# Substitutions in a nanobody directed at a Serendipita COQ9 domain protein

The target is a COQ9 C-terminal domain-containing protein from Serendipita.

Target sequence: MALRSLILKNAVGLVPALGFTRLAITEAAANVTTHEKLPERSLEVLFGKGDELRKTLIRAWLDEGRIAMGSTPTTVRDALHKRLDWNSPVLEKLPEAYALLATPTGPVPSINLKAVVEHPARVAHSACRLAQTDQSGVAWYTERAALATIYATAELHQLTSPQTAARFLDGLLELKAGASNAMAESSLFAGYIGRSWLGIARSQGLLP

Starting nanobody, numbered sequentially along the chain: EVQLVESGGGLVQAGGSLRLSCVASGIPFEDYTIAWYRQPPGNERDWVATILTKKSFYADSVKGRFTVSRDNAKNTLYLQMNSLEPEDTATYYCWDHYHRIWGQGTLVTVSS

In silico complex, binder last:
Amino acid sequence: MALRSLILKNAVGLVPALGFTRLAITEAAANVTTHEKLPERSLEVLFGKGDELRKTLIRAWLDEGRIAMGSTPTTVRDALHKRLDWNSPVLEKLPEAYALLATPTGPVPSINLKAVVEHPARVAHSACRLAQTDQSGVAWYTERAALATIYATAELHQLTSPQTAARFLDGLLELKAGASNAMAESSLFAGYIGRSWLGIARSQGLLP
Amino acid sequence: EVQLVESGGGLVQAGGSLRLSCVASGIPFEDYTIAWYRQPPGNERDWVATILTKKSFYADSVKGRFTVSRDNAKNTLYLQMNSLEPEDTATYYCWDHYHRIWGQGTLVTVSS
Repeated sequence: MALRSLILKNAVGLVPALGFTRLAITEAAANVTTHEKLPERSLEVLFGKGDELRKTLIRAWLDEGRIAMGSTPTTVRDALHKRLDWNSPVLEKLPEAYALLATPTGPVPSINLKAVVEHPARVAHSACRLAQTDQSGVAWYTERAALATIYATAELHQLTSPQTAARFLDGLLELKAGASNAMAESSLFAGYIGRSWLGIARSQGLLP
Repeated sequence: EVQLVESGGGLVQAGGSLRLSCVASGIPFEDYTIAWYRQPPGNERDWVATILTKKSFYADSVKGRFTVSRDNAKNTLYLQMNSLEPEDTATYYCWDHYHRIWGQGTLVTVSS
């Protein structure tokens, strides 16, 4: 566990240089093990076979981005901006990464919806925790669904228009604050986000 | 308690050189990925270079002009910047990926 975790932390740091690749993991492993090469089977045990190794690194990147939002109380706005800014060094690499995460886990061509919705949901939850929001019941769920949708939409915008992404995020947050119907259309927005990521997966040749 | 402090920034003419330092306190950093980033005025923070124990990686925009090095006895990371151009003007930050710590940054201004 400690070795795997340390290699992954180092590999995430290499993503700006090497991308979400097997090479990022092998270079990180060499650095951690004082340049002794790990056998291929050891890499497979630690990180998975084939595409699963790359998915493991992508998941580690996403996790580190949430942790990089901080542990000190802050506003939802500032927490979401920190998470969005995390992507800046690797923006060109993210569409393929998200497409790979969304690939089907079996032989039937279907999108991995858990992978698509899990990331923004965890970002929204972390933002709420950092802001120490006092919510219960339905409001707890609707707040997180709304923020997950806002973040996912802002992140999608960031992939095509990074210079305006921060303003776009602020605009969505202002819209949420002004809406009298705070009941999120989260299922509709989740469907829109899922279809957008499906489009990315198809453009990368991962789905028919 | 882990803290990174950058220094060595300043005003320099195009074509000139500067050497930035990043001093870490609290924990030795020799076994971890440490990096330099820069944030040009009004722009997003960009990756510049990363140093491992025996290898270094550079952004294409600085390859051949910038060199990273470390002195583990002093817990110091260096960025040697040669052949500076006006587009290198930015606040330069040291980043410790393991502890998730940014330094406060040091401003480099390259005049034409």

All structures and binding effects here are computed rather than measured, and experiments might show otherwise.

## Arginine in place of Lys54

The nanobody's Lys54, in CDR2, rests against target His35. For the arginine variant, binding probably persists unchanged, and the starting design remains the parent sequence. Arginine makes the same contact, so either long, positive side chain seems to serve.

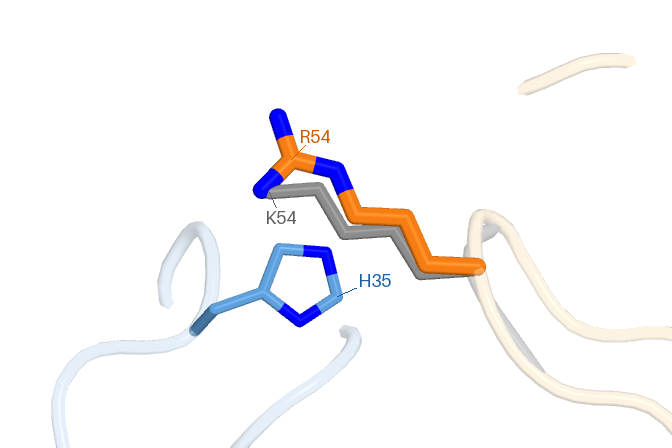
Arginine (orange) in place of Lys54 (gray), with target His35 (blue). In every panel, a dashed line is a polar contact in that particular model; some don't hold up in repeat predictions, and the text doesn't count them.

## Arginine in place of Tyr32

Tyr32, in CDR1, has no consistent contact with the target. The prediction is that arginine here does little to binding, and it is not kept. It only grazes target Asn10 and Asn31, suggesting a position at the margin of the interface.

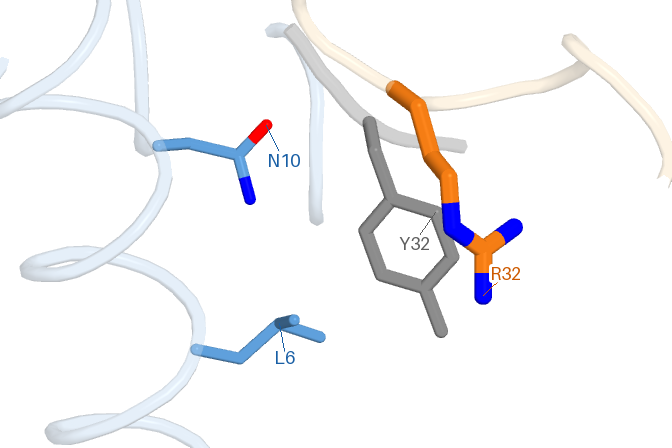
Arginine in place of Tyr32, with target Leu6 and Asn10.

## Tyrosine in place of Phe57

Phe57, in CDR2, lies on a hydrophobic patch formed by target Leu14, Ala17 and Leu18. The tyrosine mutant shows enhanced predicted binding and becomes the parent sequence. Its ring covers the same patch, while its hydroxyl forms a hydrogen bond with target Glu27. Adding a polar contact without giving up the packing probably accounts for the gain.

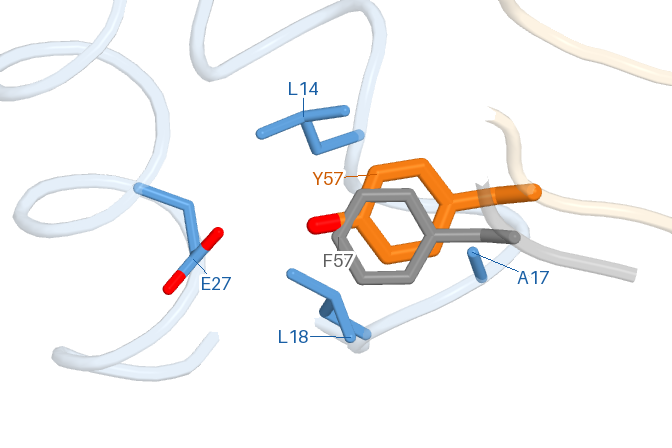
Tyrosine in place of Phe57, with target Leu14, Ala17, Leu18 and Glu27.

## Leucine in place of Tyr57

The parent's Tyr57 links the hydrophobic patch to target Glu27. For the leucine variant, binding probably deteriorates, so tyrosine stays. Leucine still meets target Ala17 and Leu18 but loses both Leu14 and the hydrogen bond. Hydrophobicity alone appears insufficient without the ring's reach.

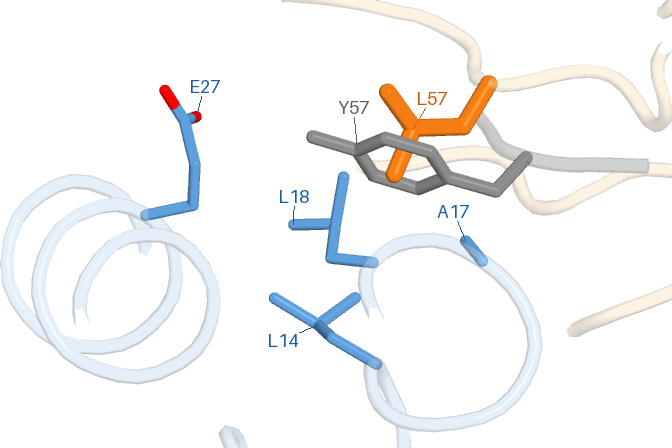
Leucine in place of Tyr57, with target Leu14, Ala17, Leu18 and Glu27.

## Proline in place of Tyr98

Tyr98, in CDR3, leans on target Leu6 and Lys9. Proline is predicted to leave binding about the same and is not adopted. It only brushes target Lys9 and Asn10, while the nanobody's Arg100 gains a salt bridge to target Glu64. The ring may contribute little, or such shifts may offset its loss.

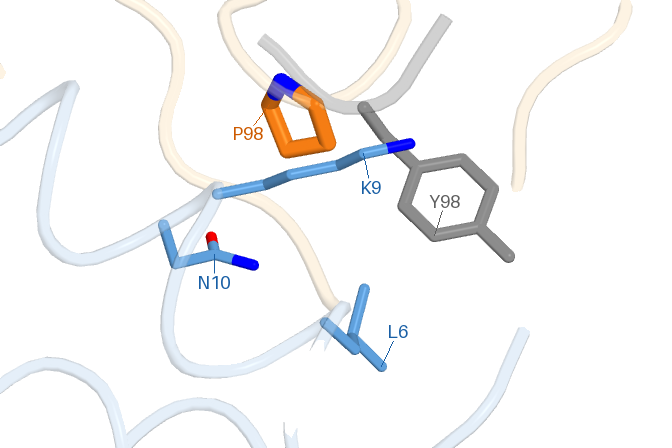
Proline in place of Tyr98, with target Leu6, Lys9 and Asn10.

## Tyrosine in place of Lys55

Lys55, in CDR2, forms a salt bridge with target Glu27. In the tyrosine mutant, modelled binding is greatly diminished, and lysine is retained. The neutral ring makes only glancing contact with the glutamate, so the lost charge pair is a likely cause.

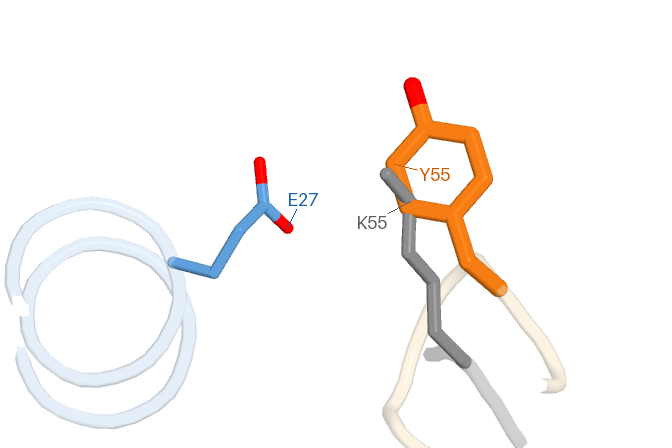
Tyrosine in place of Lys55, with target Glu27.

## Asparagine in place of Arg100

Arg100, in CDR3, packs against target Ile67 but sits near the like charge of target Lys9. For the asparagine variant, binding probably weakens, and the parent sequence stands. Asparagine touches target Ala68 and hydrogen-bonds to its backbone, but leaves Ile67. Relief of the repulsion apparently does not repay the lost packing.

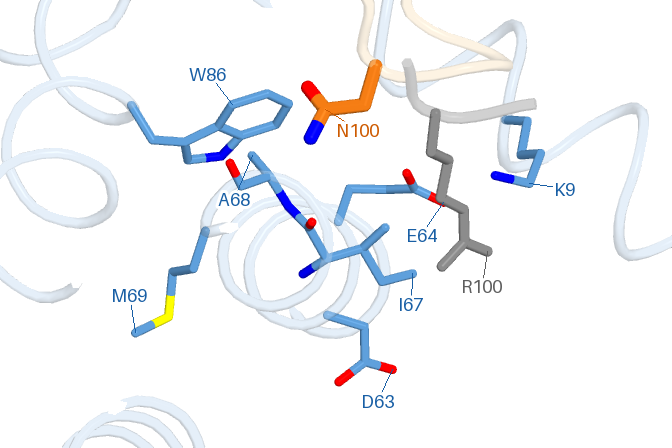
Asparagine in place of Arg100, with target residues including Lys9, Glu64, Ile67 and Ala68.

## Asparagine in place of Tyr57

Tyr57 covers target Leu14, Ala17 and Leu18 and bonds to Glu27. The prediction for asparagine is a large reduction in binding, and the substitution is dropped. No reliable bound arrangement emerges, so new contacts cannot be assigned. A small polar amide is plausibly a poor cover for this hydrophobic patch.

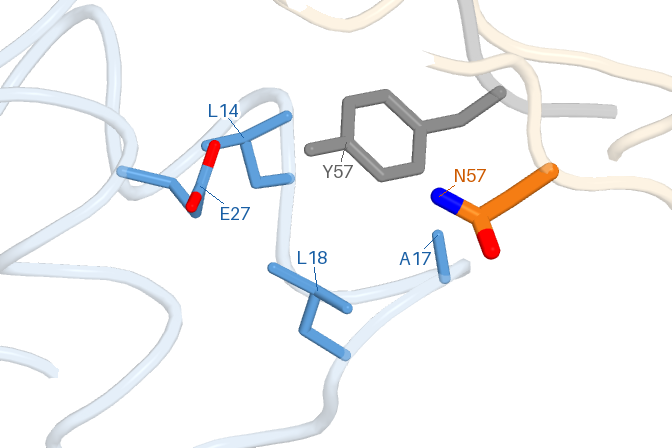
Asparagine in place of Tyr57, with target Leu14, Ala17, Leu18 and Glu27.

## Arginine in place of Lys55

Lys55 pairs its charge with target Glu27. The arginine mutant has diminished predicted binding, so lysine stays. The salt bridge survives, and the local contacts do not explain the decline. Since arginine costs less than tyrosine, charge seems to matter, although lysine's slimmer tip may also fit better.

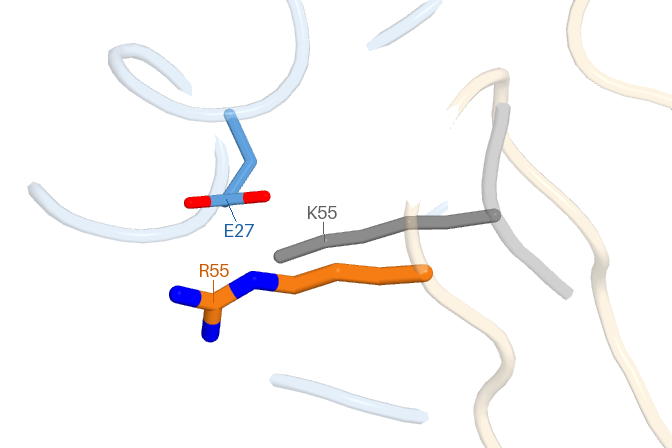
Arginine in place of Lys55, with target Glu27.

## Tyrosine in place of Arg100

The parent's Arg100 lies against target Ile67, close to Lys9. For the tyrosine variant, binding probably stays about level, and the parent sequence is unchanged. Tyrosine hydrogen-bonds to target Lys9 and Glu64 and packs on Glu64, Ile67, Ala68 and Trp86. However, the nanobody's Thr33 loses some of its hold on target Asn10, which may cancel the benefit.

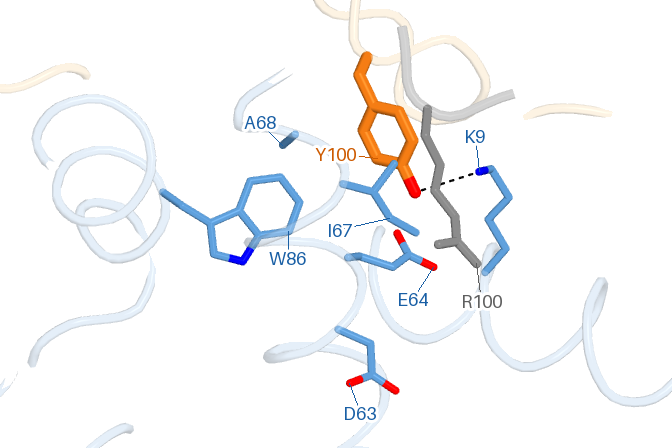
Tyrosine in place of Arg100, with target residues including Lys9, Glu64, Ile67, Ala68 and Trp86.

## Serine in place of Tyr57

Tyr57 spans the target surface from Leu14, Ala17 and Leu18 to Glu27. Serine is predicted to reduce binding sharply and is not kept. It touches only target Ala17, hydrogen-bonding to its backbone. CDR2 also shifts, with the nanobody's Leu52 leaving target Leu14 for Glu27. A large ring at position 57 thus appears to help seat the loop.

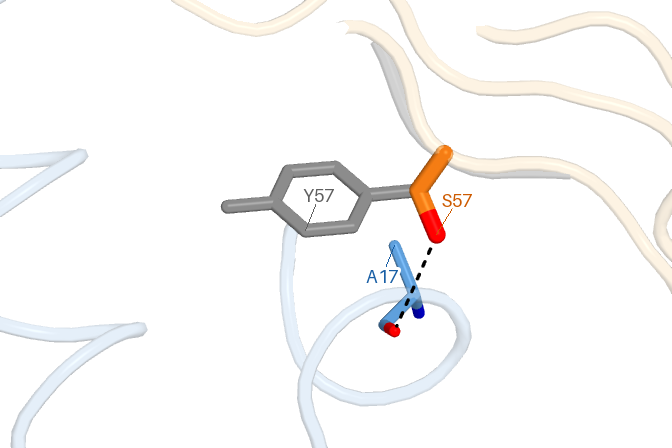
Serine in place of Tyr57, with target Ala17 and the parent nanobody superposed on the new pose.

## Histidine in place of Arg100

Arg100 contacts target Ile67 and has target Lys9 nearby. In the histidine mutant, computed binding is diminished, and arginine remains. Histidine hydrogen-bonds to target Glu64 but, like asparagine, misses Ile67. Arginine and tyrosine both reach that residue, which suggests that its packing matters more here than charge.

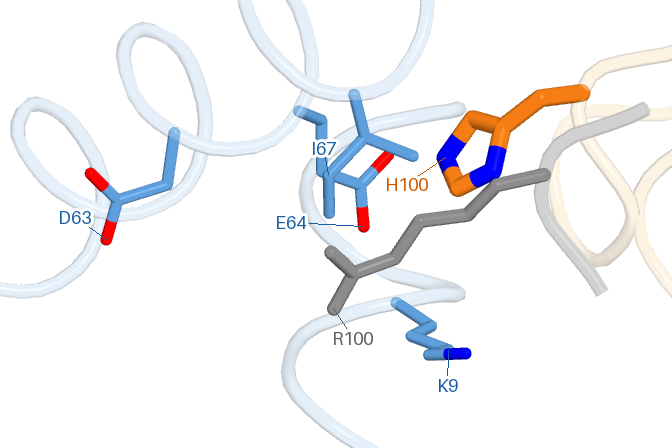
Histidine in place of Arg100, with target Lys9, Asp63, Glu64 and Ile67.

## Leucine in place of Thr33

Thr33, in CDR1, hydrogen-bonds to target Asn10 and packs against Asn10 and Gly13. For the leucine variant, binding probably improves, and this mutant, which retains Tyr57, becomes the parent sequence. Leucine gives up the hydrogen bonds but keeps the packing and extends it to target Leu14. The nanobody's His97 also gains contacts with target Lys9 and Val12. Glycine leaves room on the helix surface, and a larger nonpolar side chain probably fills it better.

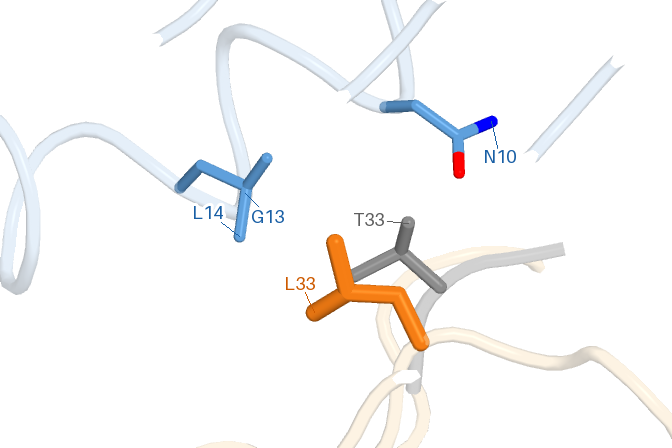
Leucine in place of Thr33, with target Asn10, Gly13 and Leu14.

## Arginine in place of Thr50

Thr50, in CDR2, only skims target Gly13 and Leu14. Arginine is predicted to reduce binding greatly, so threonine stays. The arginine presses on target Gly13 and hydrogen-bonds to its backbone. Meanwhile the nanobody's His97 loses its own bond to that backbone, and its Leu33 loses target Leu14. The bulky, charged side chain probably crowds these neighbors.

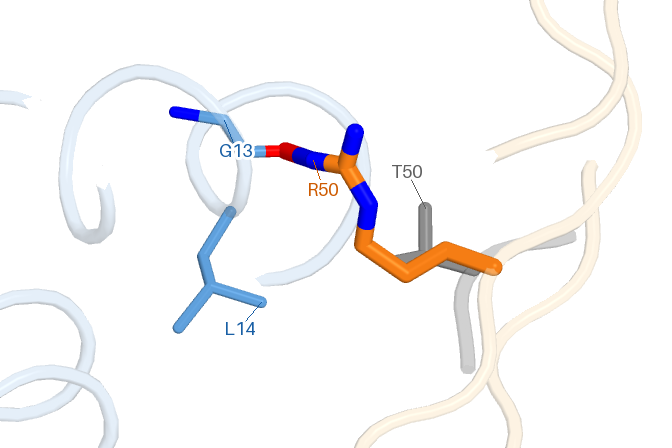
Arginine in place of Thr50, with target Gly13 and Leu14.

## Tyrosine in place of Leu52

Leu52, in CDR2, sits against target Leu14 and Asn31. In the tyrosine mutant, predicted binding is preserved without clear gain, and the parent sequence stands. Tyrosine keeps both contacts and adds packing and hydrogen bonds at target Asn10 and Ala28. The nanobody's Thr53, however, loses its backbone hydrogen bond to target Asn31, possibly evening the balance.

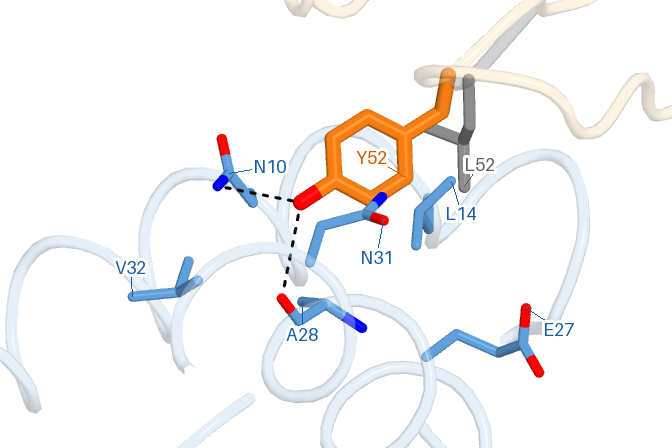
Tyrosine in place of Leu52, with target residues including Asn10, Leu14, Ala28 and Asn31.

## The final design and the target's preferences

The best design carries tyrosine in place of Phe57 and leucine in place of Thr33. It is predicted to bind far better than the starting nanobody, with a confidently modelled interface.

Final sequence: EVQLVESGGGLVQAGGSLRLSCVASGIPFEDYLIAWYRQPPGNERDWVATILTKKSYYADSVKGRFTVSRDNAKNTLYLQMNSLEPEDTATYYCWDHYHRIWGQGTLVTVSS

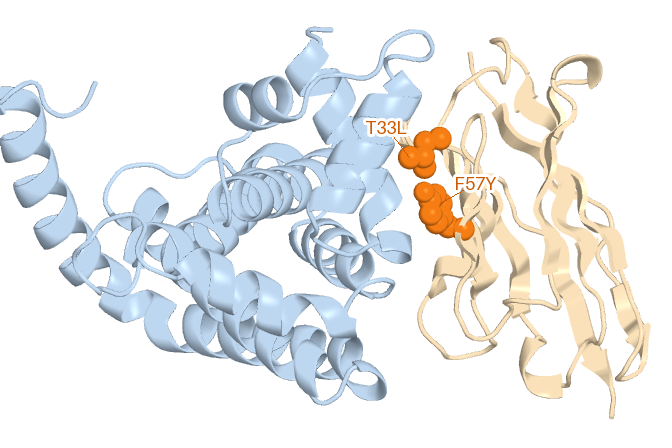
The final complex, with the target in pale blue, the nanobody in pale orange and the substituted side chains as orange spheres.

The predictions favor nonpolar cover along the target helix bearing Gly13, Leu14, Ala17 and Leu18. On the nanobody, this means leucine at 33 and an aromatic ring at 57, preferably tyrosine, which also bonds to target Glu27. That glutamate is best paired with lysine at 55. Position 100 favors a side chain long enough to reach target Ile67, such as arginine or tyrosine.

The nanobody's Trp47, Thr53 and His97 contact the target at Pro16 and Ala17, at Asn31, and from Lys9 to Gly13, respectively, while its Tyr37 and Glu44 meet target Pro89 and Ser88. None of these is substituted, so their preferences are unknown. Positions 32, 52, 54 and 98 each tolerate the one alternative tried.

The predictions disfavor smaller, nonaromatic residues at 57, replacement of Lys55 even by arginine, shorter polar residues at 100, and a bulky charged residue at 50. Additional contacts do not by themselves raise predicted binding, especially when they displace those of neighboring residues.